**Computed effects of mutations in a nanobody against a Nocardia acyl carrier protein**

The most distinctive residue of this site is a serine at the start of a helix, the residue where acyl carrier proteins carry their phosphopantetheine arm. The target is the acyl carrier protein from Nocardia, possibly one domain of it, and the binder is a nanobody. All structures and all verdicts on binding given here come from computation; none has been measured in a laboratory.

Target sequence: MTHNRIHTSSEVTDTVLRMFGTELDTEVRPHDAISDLSAIDSVKLMRLVTDLEDHYRISLDDDAVFTVTTVGDLIDLVSTTLDSQP
Starting nanobody sequence: QVQLAESGGGLVQPGGSLRLSCSASGGINGFRLVGWYRQAPGKQRELVASIAMSAGGITNYADSVKGRFTISRDNVEKRVYLEMNNLKPEDTAVYYCNAIRGRREYWGQGTQVTVSS

Computed backbone of the complex, before any changes:
Amino acid sequence: MTHNRIHTSSEVTDTVLRMFGTELDTEVRPHDAISDLSAIDSVKLMRLVTDLEDHYRISLDDDAVFTVTTVGDLIDLVSTTLDSQP
Amino acid sequence: QVQLAESGGGLVQPGGSLRLSCSASGGINGFRLVGWYRQAPGKQRELVASIAMSAGGITNYADSVKGRFTISRDNVEKRVYLEMNNLKPEDTAVYYCNAIRGRREYWGQGTQVTVSS
Repeated sequence: MTHNRIHTSSEVTDTVLRMFGTELDTEVRPHDAISDLSAIDSVKLMRLVTDLEDHYRISLDDDAVFTVTTVGDLIDLVSTTLDSQP
Repeated sequence: QVQLAESGGGLVQPGGSLRLSCSASGGINGFRLVGWYRQAPGKQRELVASIAMSAGGITNYADSVKGRFTISRDNVEKRVYLEMNNLKPEDTAVYYCNAIRGRREYWGQGTQVTVSS
């Protein structure tokens, strides 16, 4: 389980939606603005970001994280970061 | 090396207001999470408020300060503020700025807030 190239955009989408949904106990969609999700707070958001980094063994660029607005933005950032790994 | 600078602490009467400010060398933009903790004598350090630097600035507050304290950020001035209103004696503590960049945590030196008649 170390092959970066087996992580498809669909798999990343499913994982992010599942992790957000589990943490927030609600259904989450890519179009959702993160700030509009019920039960969201700054601590939960940072836990979700950290958990994704741990799950994929990646480091998300801090400047890119700053620009994330929707759940889909985060999915895209994770996918792009995985594609950029040597 | 990142250094956090705090200001705005002091002595105030119950019901009064203070505004704390935190800045970082090199700017606040690269941080994921910025917040305020406090520690009263004989107590454990506790989170007061935090603000995520993404997703429009999502916040979190301790129950004891909700409705009285407001955390905010100013990207132009590159600062994070804690506006403290309706202060109570139990808010007396050393207040610390805390910031997270990547996985690394940074702390300020702390500023004393004393609420007393």

Residues are numbered sequentially along each chain. The serine is Ser42 of the target. Around it lie nonpolar target residues (Ile34, Val43, Leu45, Met46, Val49, Val65, Phe66) and an acidic group (Glu53, Asp54, Asp61, Asp62, Asp63). In the starting model, the binder's CDR2 covers Ser42 and much of the nonpolar surface, while Arg32 in CDR1 and Arg103 in CDR3 form salt bridges with the acids. The starting nanobody is the first baseline, and each round is judged against the baseline of the moment.

Round 1 combines Leu33Tyr + Ser50Val + Arg103Tyr. In the baseline, binder Leu33 (CDR1) lies against target Ser42 and Met46, Ser50 (CDR2) hydrogen-bonds to target Ser42, and Arg103 (CDR3) forms salt bridges with target Glu53 and Asp54. According to the prediction, the three mutations together make the binder no better or worse at holding the target, so the baseline stays. The modelled pose is different: Tyr33 reaches target Met46, Val49, Thr50 and Phe66, Val50 meets Phe66, and the backbone of Tyr103 hydrogen-bonds to target Arg47. The new nonpolar and aromatic contacts may offset the lost polar ones, but the shares of the three mutations cannot be separated.

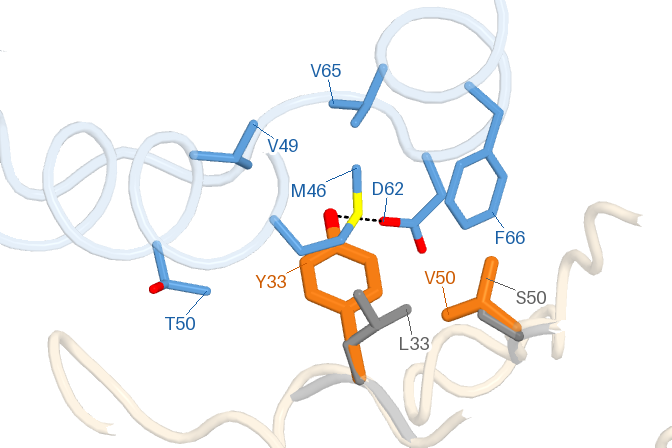
Leu33Tyr and Ser50Val near target Met46, Val49, Thr50 and Phe66, with the old binder laid onto the new pose; old side chains are gray, new ones orange and target residues blue. Throughout, dashed lines are the polar contacts of just the one model drawn; the text counts only contacts that most of the models share.

Round 2 tests Ser54Met in CDR2, where the serine touches target Val65 and Phe66. The predicted effect on binding, judged against the baseline, is an improvement, and Ser54Met joins the baseline. Met54 now rests against target Leu45, Val65 and Val68. Binder Arg32 also gains contact with target Met46, while Leu33 loses Ser42. A likely reason is that a long nonpolar side chain suits this greasy surface better than a small polar one.

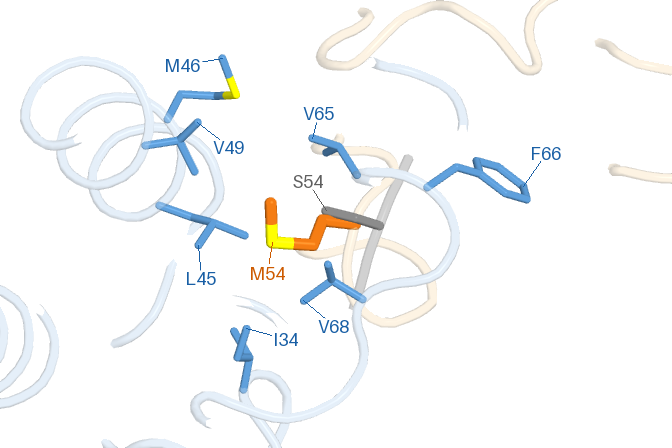
Ser54Met beside target Leu45, Val65, Phe66 and Val68.

Round 3 combines Asn29Ser + Arg32Ser + Arg103Leu. Binder Asn29 (CDR1) makes only light contact with target Phe66. Arg32 does far more: it lies against target Met46, forms salt bridges with Glu53 and Asp62, and hydrogen-bonds through its side chain to the backbone of Leu60. Arg103 pairs with target Glu53 and Asp54. Carrying all three mutations, the binder is predicted to attach to the target much less firmly, and the baseline stays. The model settles on no reliable placement, so there are no new contacts to read. The loss of two positive charges facing acidic residues is a plausible cause, though the round does not show which mutation matters most.

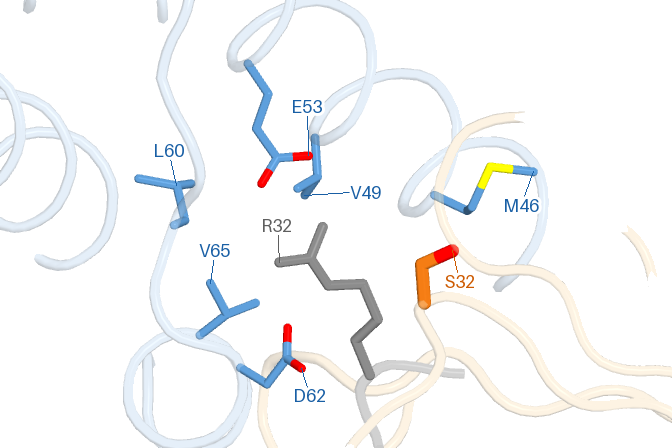
Arg32Ser near target Met46, Glu53, Leu60 and Asp62.

Round 4 combines Leu33Pro + Ser50Gly + Arg101Tyr. Binder Leu33 touches target Met46, Ser50 hydrogen-bonds to Ser42, and Arg101 (CDR3) lightly meets Asp62. The call for the trio is that predicted binding is sharply down, and the baseline stays. Pro33 and Gly50 keep only faint contact with target Met46 and Ser42, and Tyr101 finds no lasting partner. Elsewhere, binder Met53 gains target Val49 and Val65, and Ile100 gains Met46, but Asn60 loses Val43, Gly102 loses its backbone hydrogen bond to Asp62, and Arg103 loses its salt bridge with Glu53. Smaller side chains at 33 and 50 probably leave the site less well filled, but the mutations are not tested apart here.

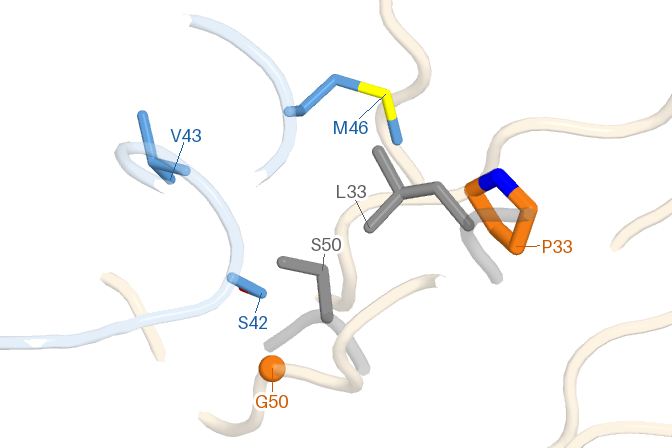
Leu33Pro and Ser50Gly near target Ser42, Val43 and Met46.

Round 5 tests Gly102Tyr in CDR3, where the glycine's backbone hydrogen-bonds to target Asp62. According to the prediction, the mutation makes the binder better at holding the target, and it joins the baseline. Tyr102 keeps the backbone hydrogen bond, lies against Asp62, and adds a hydrogen bond to target Asp61. Binder Asn29 gains Phe66, Arg32 gains packing against Asp62 but loses its bond to the Leu60 backbone, and Ala52 gains Met46. The likely benefit is a side chain that offers both a ring and a hydroxyl where there was none.

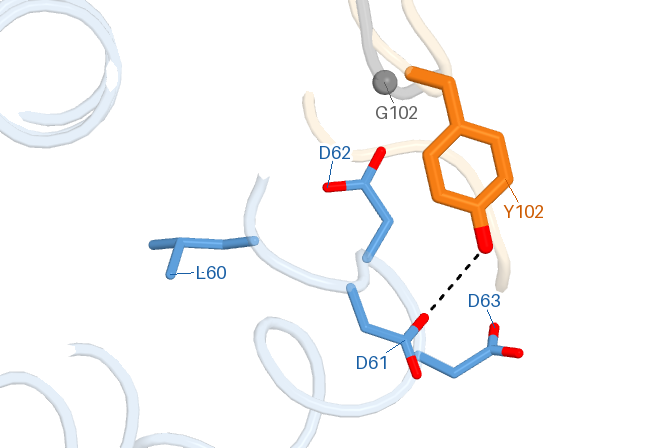
Gly102Tyr beside target Leu60, Asp61, Asp62 and Asp63.

Round 6 combines Leu33Pro + Thr59Gln + Tyr102Phe. Binder Leu33 touches target Met46, Thr59 (CDR2) shares a backbone-to-backbone hydrogen bond with Ser42, and Tyr102 holds Asp61 and Asp62 as just described. The predicted effect on binding, judged against the baseline, is a large reduction, and the baseline stays. Pro33 still meets target Met46, but Gln59 has no steady contact and Phe102 moves to Ser59. Binder Arg32 regains the Leu60 backbone and reaches Val65, and Asn75 reaches Phe66, while Asn29 and Met53 both lose Phe66 and Arg32 loses its packing on Asp62. Phenylalanine lacks the hydroxyl that tyrosine can use for hydrogen bonding, which may contribute, but the combined result cannot be divided.

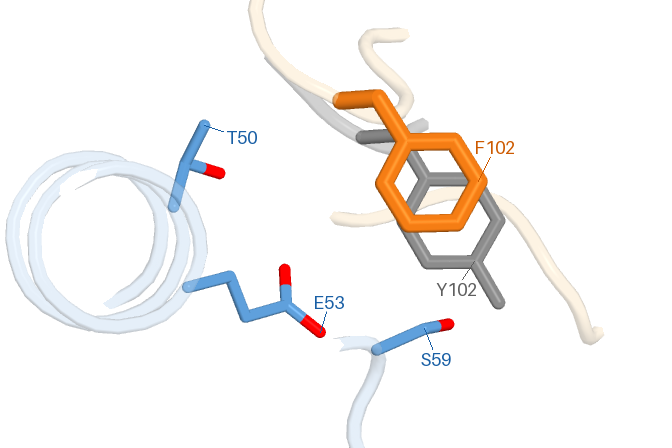
Tyr102Phe near target Thr50, Glu53 and Ser59, with the old binder laid onto the new pose.

Round 7 tests Met53Trp in CDR2, where the methionine lies against target Phe66. Carrying this mutation, the binder is predicted to attach to the target much less firmly, and the baseline stays. Trp53 still meets Phe66. Binder Arg32 regains the Leu60 backbone, Leu33 regains Ser42 and Ile58 gains Ile34, while contacts from Asn29 to Phe66, Arg32 to Asp62 and Ala52 to Met46 disappear. These exchanges do not explain so large a drop; the bulk of tryptophan is one possible cause.

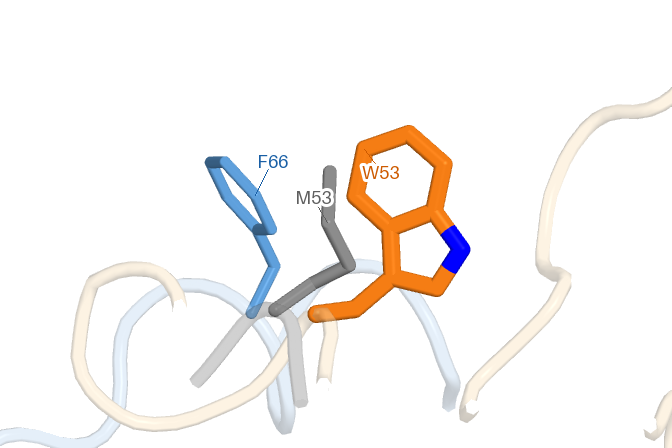
Met53Trp beside target Phe66.

Round 8 tests Gly30Arg in CDR1, where the glycine lightly touches target Asp62 and Asp63. The call is that predicted binding is down, and the baseline stays. Arg30 makes only slight contact with Asp62 and no salt bridge. Around it, binder Arg101 switches its salt bridge from Asp63 to Asp62, Tyr102 loses its backbone hydrogen bond to Asp62, and Arg103 loses Glu53, though Arg32 regains the Leu60 backbone. The added positive charge may disturb the existing charge pairs without forming one of its own.

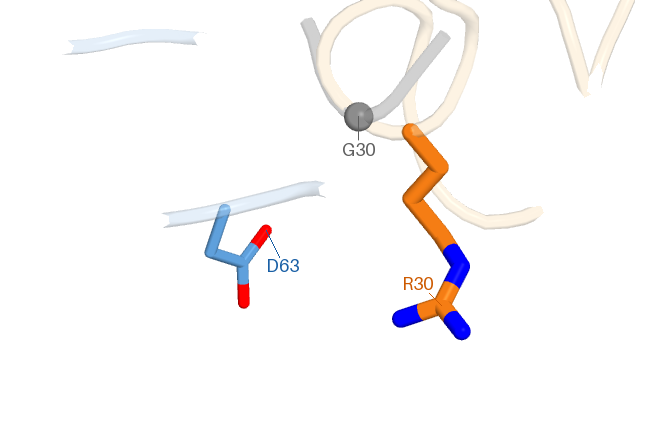
Gly30Arg near target Asp63.

Round 9 tests Leu33Phe in CDR1, where the leucine touches target Met46. According to the prediction, the mutation makes the binder no better or worse at holding the target, and the baseline stays. Phe33 meets both Ser42 and Met46. Binder Arg32 regains the Leu60 backbone, the backbone of Ser50 hydrogen-bonds to Ser42, and Arg103 lies against Glu53. In exchange, Asn29 and Arg73 lose Phe66, and Arg101 loses its salt bridge with Asp63. The larger ring's added contact is probably offset by these losses.

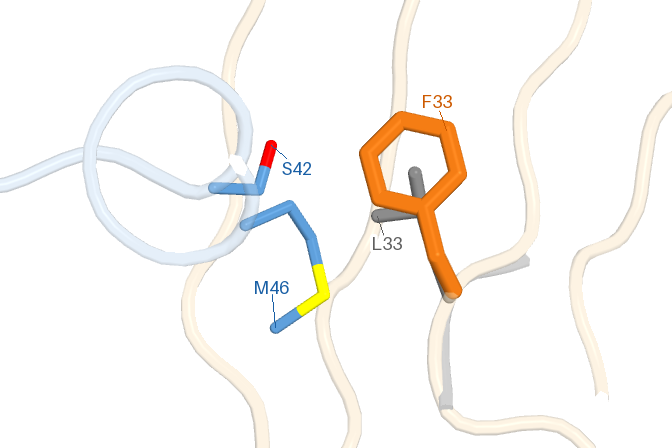
Leu33Phe beside target Ser42 and Met46.

Round 10 combines Gly30Arg + Leu33Trp + Ala52Met. Binder Gly30 lightly touches target Asp62 and Asp63, Leu33 touches Met46, and Ala52 (CDR2) touches Ser42 and Met46. The predicted effect on binding, judged against the baseline, is an improvement, and all three mutations join the baseline. Arg30 now forms a salt bridge with Asp63, Trp33 covers Ser42, Val43 and Met46, and Met52 reaches Ser42, Leu45, Met46 and Val49. Binder Arg32 regains the Leu60 backbone, Met54 gains Ile34, and the backbone of Asn60 hydrogen-bonds to Ser42, while Asn29 and Arg73 lose Phe66. The larger nonpolar surface at 33 and 52 is a likely source of the gain, since Gly30Arg alone is predicted to weaken binding on this same baseline, but the round does not separate those two.

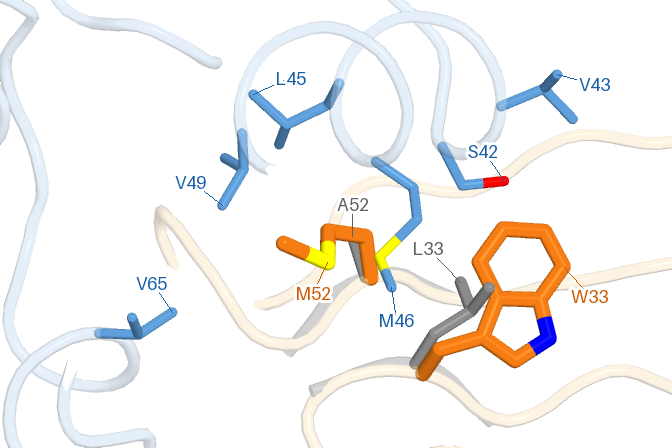
Leu33Trp and Ala52Met over target Ser42, Val43, Leu45, Met46 and Val49.

Round 11 tests Ile58Thr in CDR2, where the isoleucine lies against target Ser35, Ile40, Asp41 and Leu45. Carrying this mutation, the binder is predicted to attach to the target much less firmly, and the baseline stays. Thr58 keeps only Ser35, and the pose shifts. Binder Ala55 gains a backbone-to-backbone hydrogen bond with Phe66, and Arg101 and Arg103 gain salt bridges with Asp62 and Asp51, but Arg30 loses Asp63, Arg32 loses its packing on Asp62, and Met52 loses Val49. Threonine is smaller and more polar, so it probably fills this nonpolar pocket poorly.

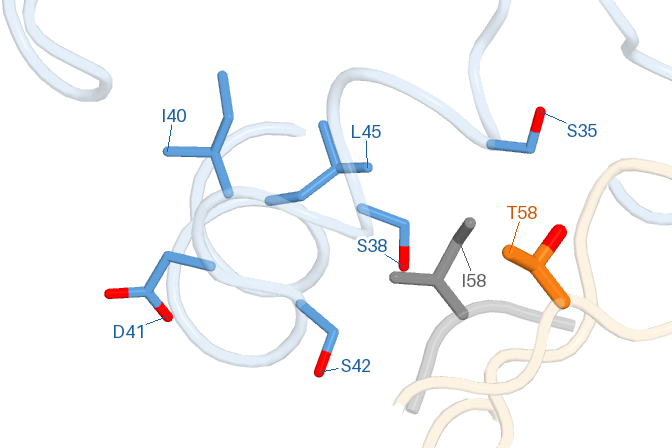
Ile58Thr near target Ser35, Ile40, Asp41 and Leu45.

Round 12 tests Arg30Ile in CDR1, where the arginine forms a salt bridge with target Asp63. The call is that predicted binding is flat, and the baseline stays. Ile30 makes only light contact with Asp62 and Phe66. The salt bridge with Asp63 therefore seems to contribute little to the computed result.

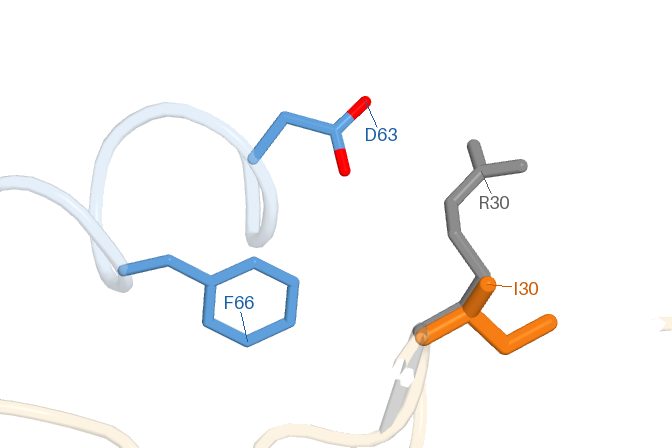
Arg30Ile near target Asp63 and Phe66.

Round 13 tests Ser50Asp in CDR2, where the serine hydrogen-bonds to target Ser42 through both its backbone and its side chain. According to the prediction, the mutation makes the binder worse at holding the target, and the baseline stays. Asp50 still hydrogen-bonds to Ser42, but the backbone bond is gone and binder Trp33 loses its contact with Ser42. A negative charge is probably unwelcome on a target surface this rich in acids.

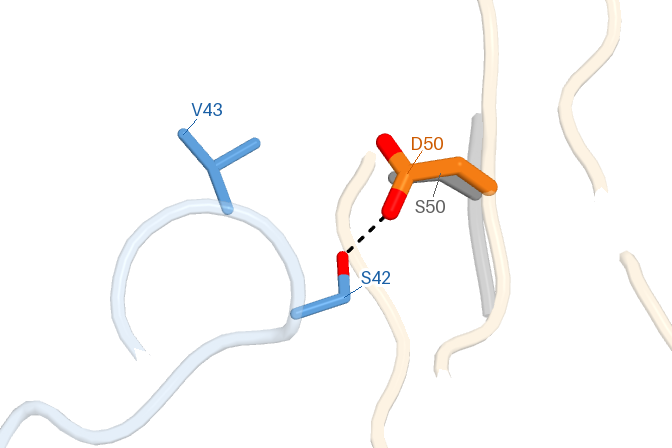
Ser50Asp beside target Ser42 and Val43.

Round 14 tests Tyr102Gly in CDR3, where the tyrosine hydrogen-bonds to target Asp61, lies against Asp61 and Asp62, and bonds to Asp62 through its backbone. The predicted effect on binding, judged against the baseline, is neutral, and the baseline stays. Gly102 keeps only the backbone hydrogen bond to Asp62. The tyrosine side chain is predicted to help when it first appears in round 5, so its value seems to depend on the rest of the interface, perhaps because other contacts now compensate.

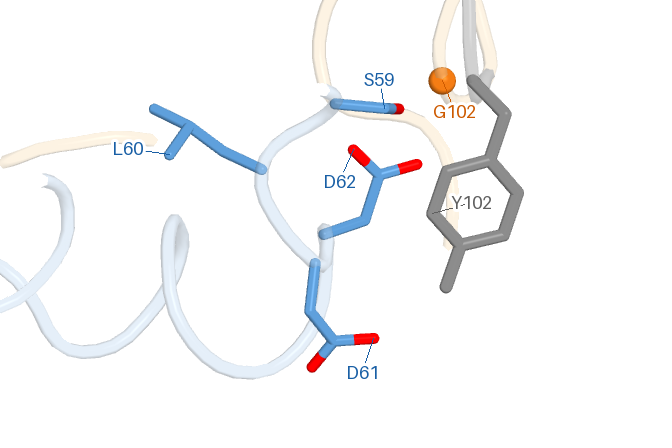
Tyr102Gly near target Leu60, Asp61 and Asp62.

Round 15 combines Asn29Tyr + Ser50Tyr + Ile58Phe. Binder Asn29 lightly touches target Phe66, Ser50 makes its two kinds of hydrogen bond to Ser42, and Ile58 lies against Ser35, Ile40, Asp41 and Leu45. Carrying all three, the binder is predicted to attach to the target much less firmly, and the baseline stays. The model again gives no trustworthy placement, so no new contacts can be described. Three larger aromatic side chains may be too bulky for the space available, but no single one can be blamed.

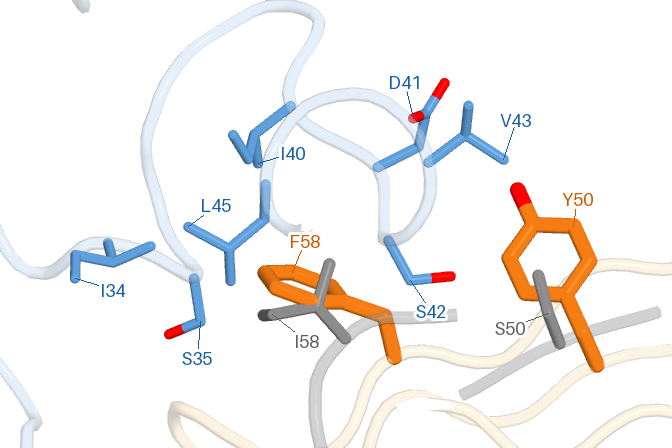
Ser50Tyr and Ile58Phe near target Ser35, Ile40, Asp41, Ser42 and Leu45.

Round 16 tests Arg30Gln in CDR1, again replacing the partner of target Asp63. The call is that predicted binding is flat, and the baseline stays. Gln30 lightly touches Asp62 and Phe66. As with isoleucine, losing the charge here appears to cost little.

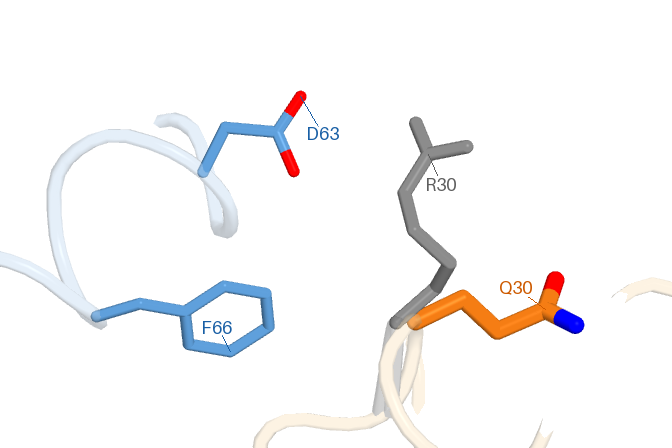
Arg30Gln near target Asp63 and Phe66.

Round 17 tests Ser50Met in CDR2, at the serine that hydrogen-bonds to target Ser42. According to the prediction, the mutation makes the binder much worse at holding the target, and the baseline stays. Met50 lies against Ser42 and Val43, but both kinds of hydrogen bond are gone, and binder Ile58 loses Ile40. Methionine's nonpolar side chain is a poor replacement for serine's hydrogen bonding, which probably explains part of the drop.

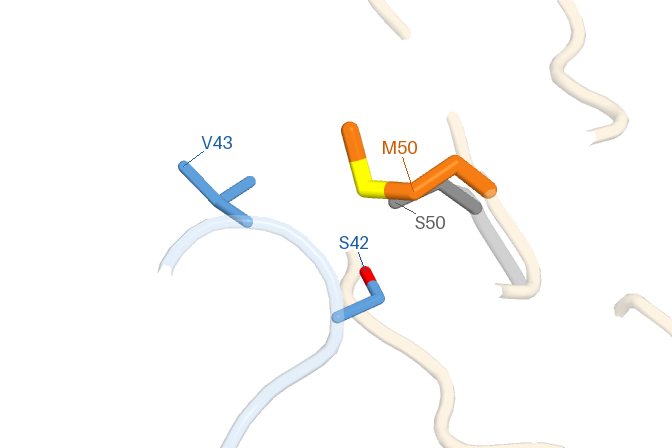
Ser50Met beside target Ser42 and Val43.

Round 18 tests Arg32Tyr in CDR1, where the arginine lies against target Met46 and Asp62, forms salt bridges with Glu53 and Asp62, and hydrogen-bonds to the Leu60 backbone. The predicted effect on binding, judged against the baseline, is a large reduction, and the baseline stays. Tyr32 still touches Met46 and Asp62 and hydrogen-bonds to Glu53. Binder Arg101 gains a salt bridge and packing with Asp62, and Arg73 gains Phe66, while Tyr102 loses its packing on Asp61. Tyrosine carries no positive charge, so it cannot replace the salt bridges of Arg32.

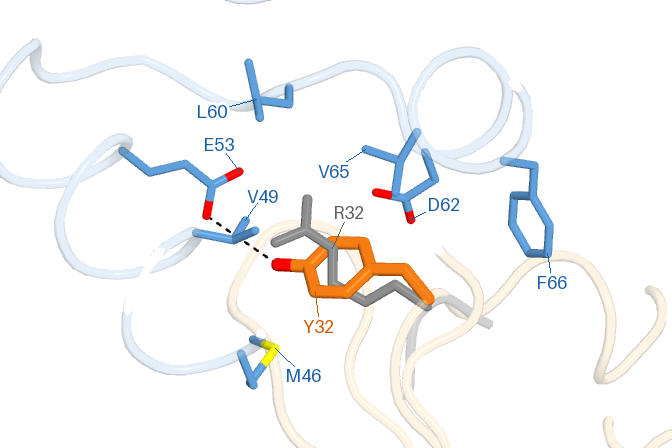
Arg32Tyr near target Met46, Glu53, Leu60 and Asp62.

The overall best design is the baseline set in round 10, which carries Gly30Arg + Leu33Trp + Ala52Met + Ser54Met + Gly102Tyr. It is predicted to bind far better than the starting nanobody, and its modelled interface is confident.

Sequence of the best design: QVQLAESGGGLVQPGGSLRLSCSASGGINRFRWVGWYRQAPGKQRELVASIMMMAGGITNYADSVKGRFTISRDNVEKRVYLEMNNLKPEDTAVYYCNAIRYRREYWGQGTQVTVSS

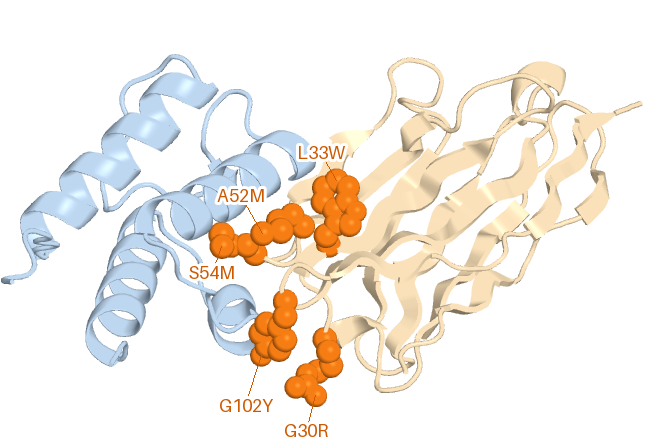
The whole final complex, with the target pale blue, the binder pale orange, and the side chains that differ from the start shown as orange spheres.

For this target, the predictions favor a positive charge at binder position 32, where arginine meets Glu53 and Asp62 and tyrosine falls far short. They favor nonpolar side chains over the helix surface: isoleucine at 58 rather than threonine, methionine at 54 rather than serine, and methionine at 53 rather than tryptophan. Tryptophan at 33 and methionine at 52 look favorable, but they are tested only together; phenylalanine at 33 changes nothing, and proline there appears only in combinations that fare badly. Position 50, facing Ser42, favors small, polar, uncharged serine: aspartate is predicted to be worse and methionine much worse, although valine is tolerated in one combination with a different pose. Arginine at 103 keeps salt bridges with Glu53 and Asp54, but its replacements are never tested alone, so its importance remains open. Position 30 looks tolerant in the final design, and tyrosine at 102 helps early yet can later revert to glycine at no predicted cost. The changes to avoid are losing the charge at 32, adding a negative charge or a long nonpolar chain at 50, shrinking the side chain at 58, and placing tryptophan at 53.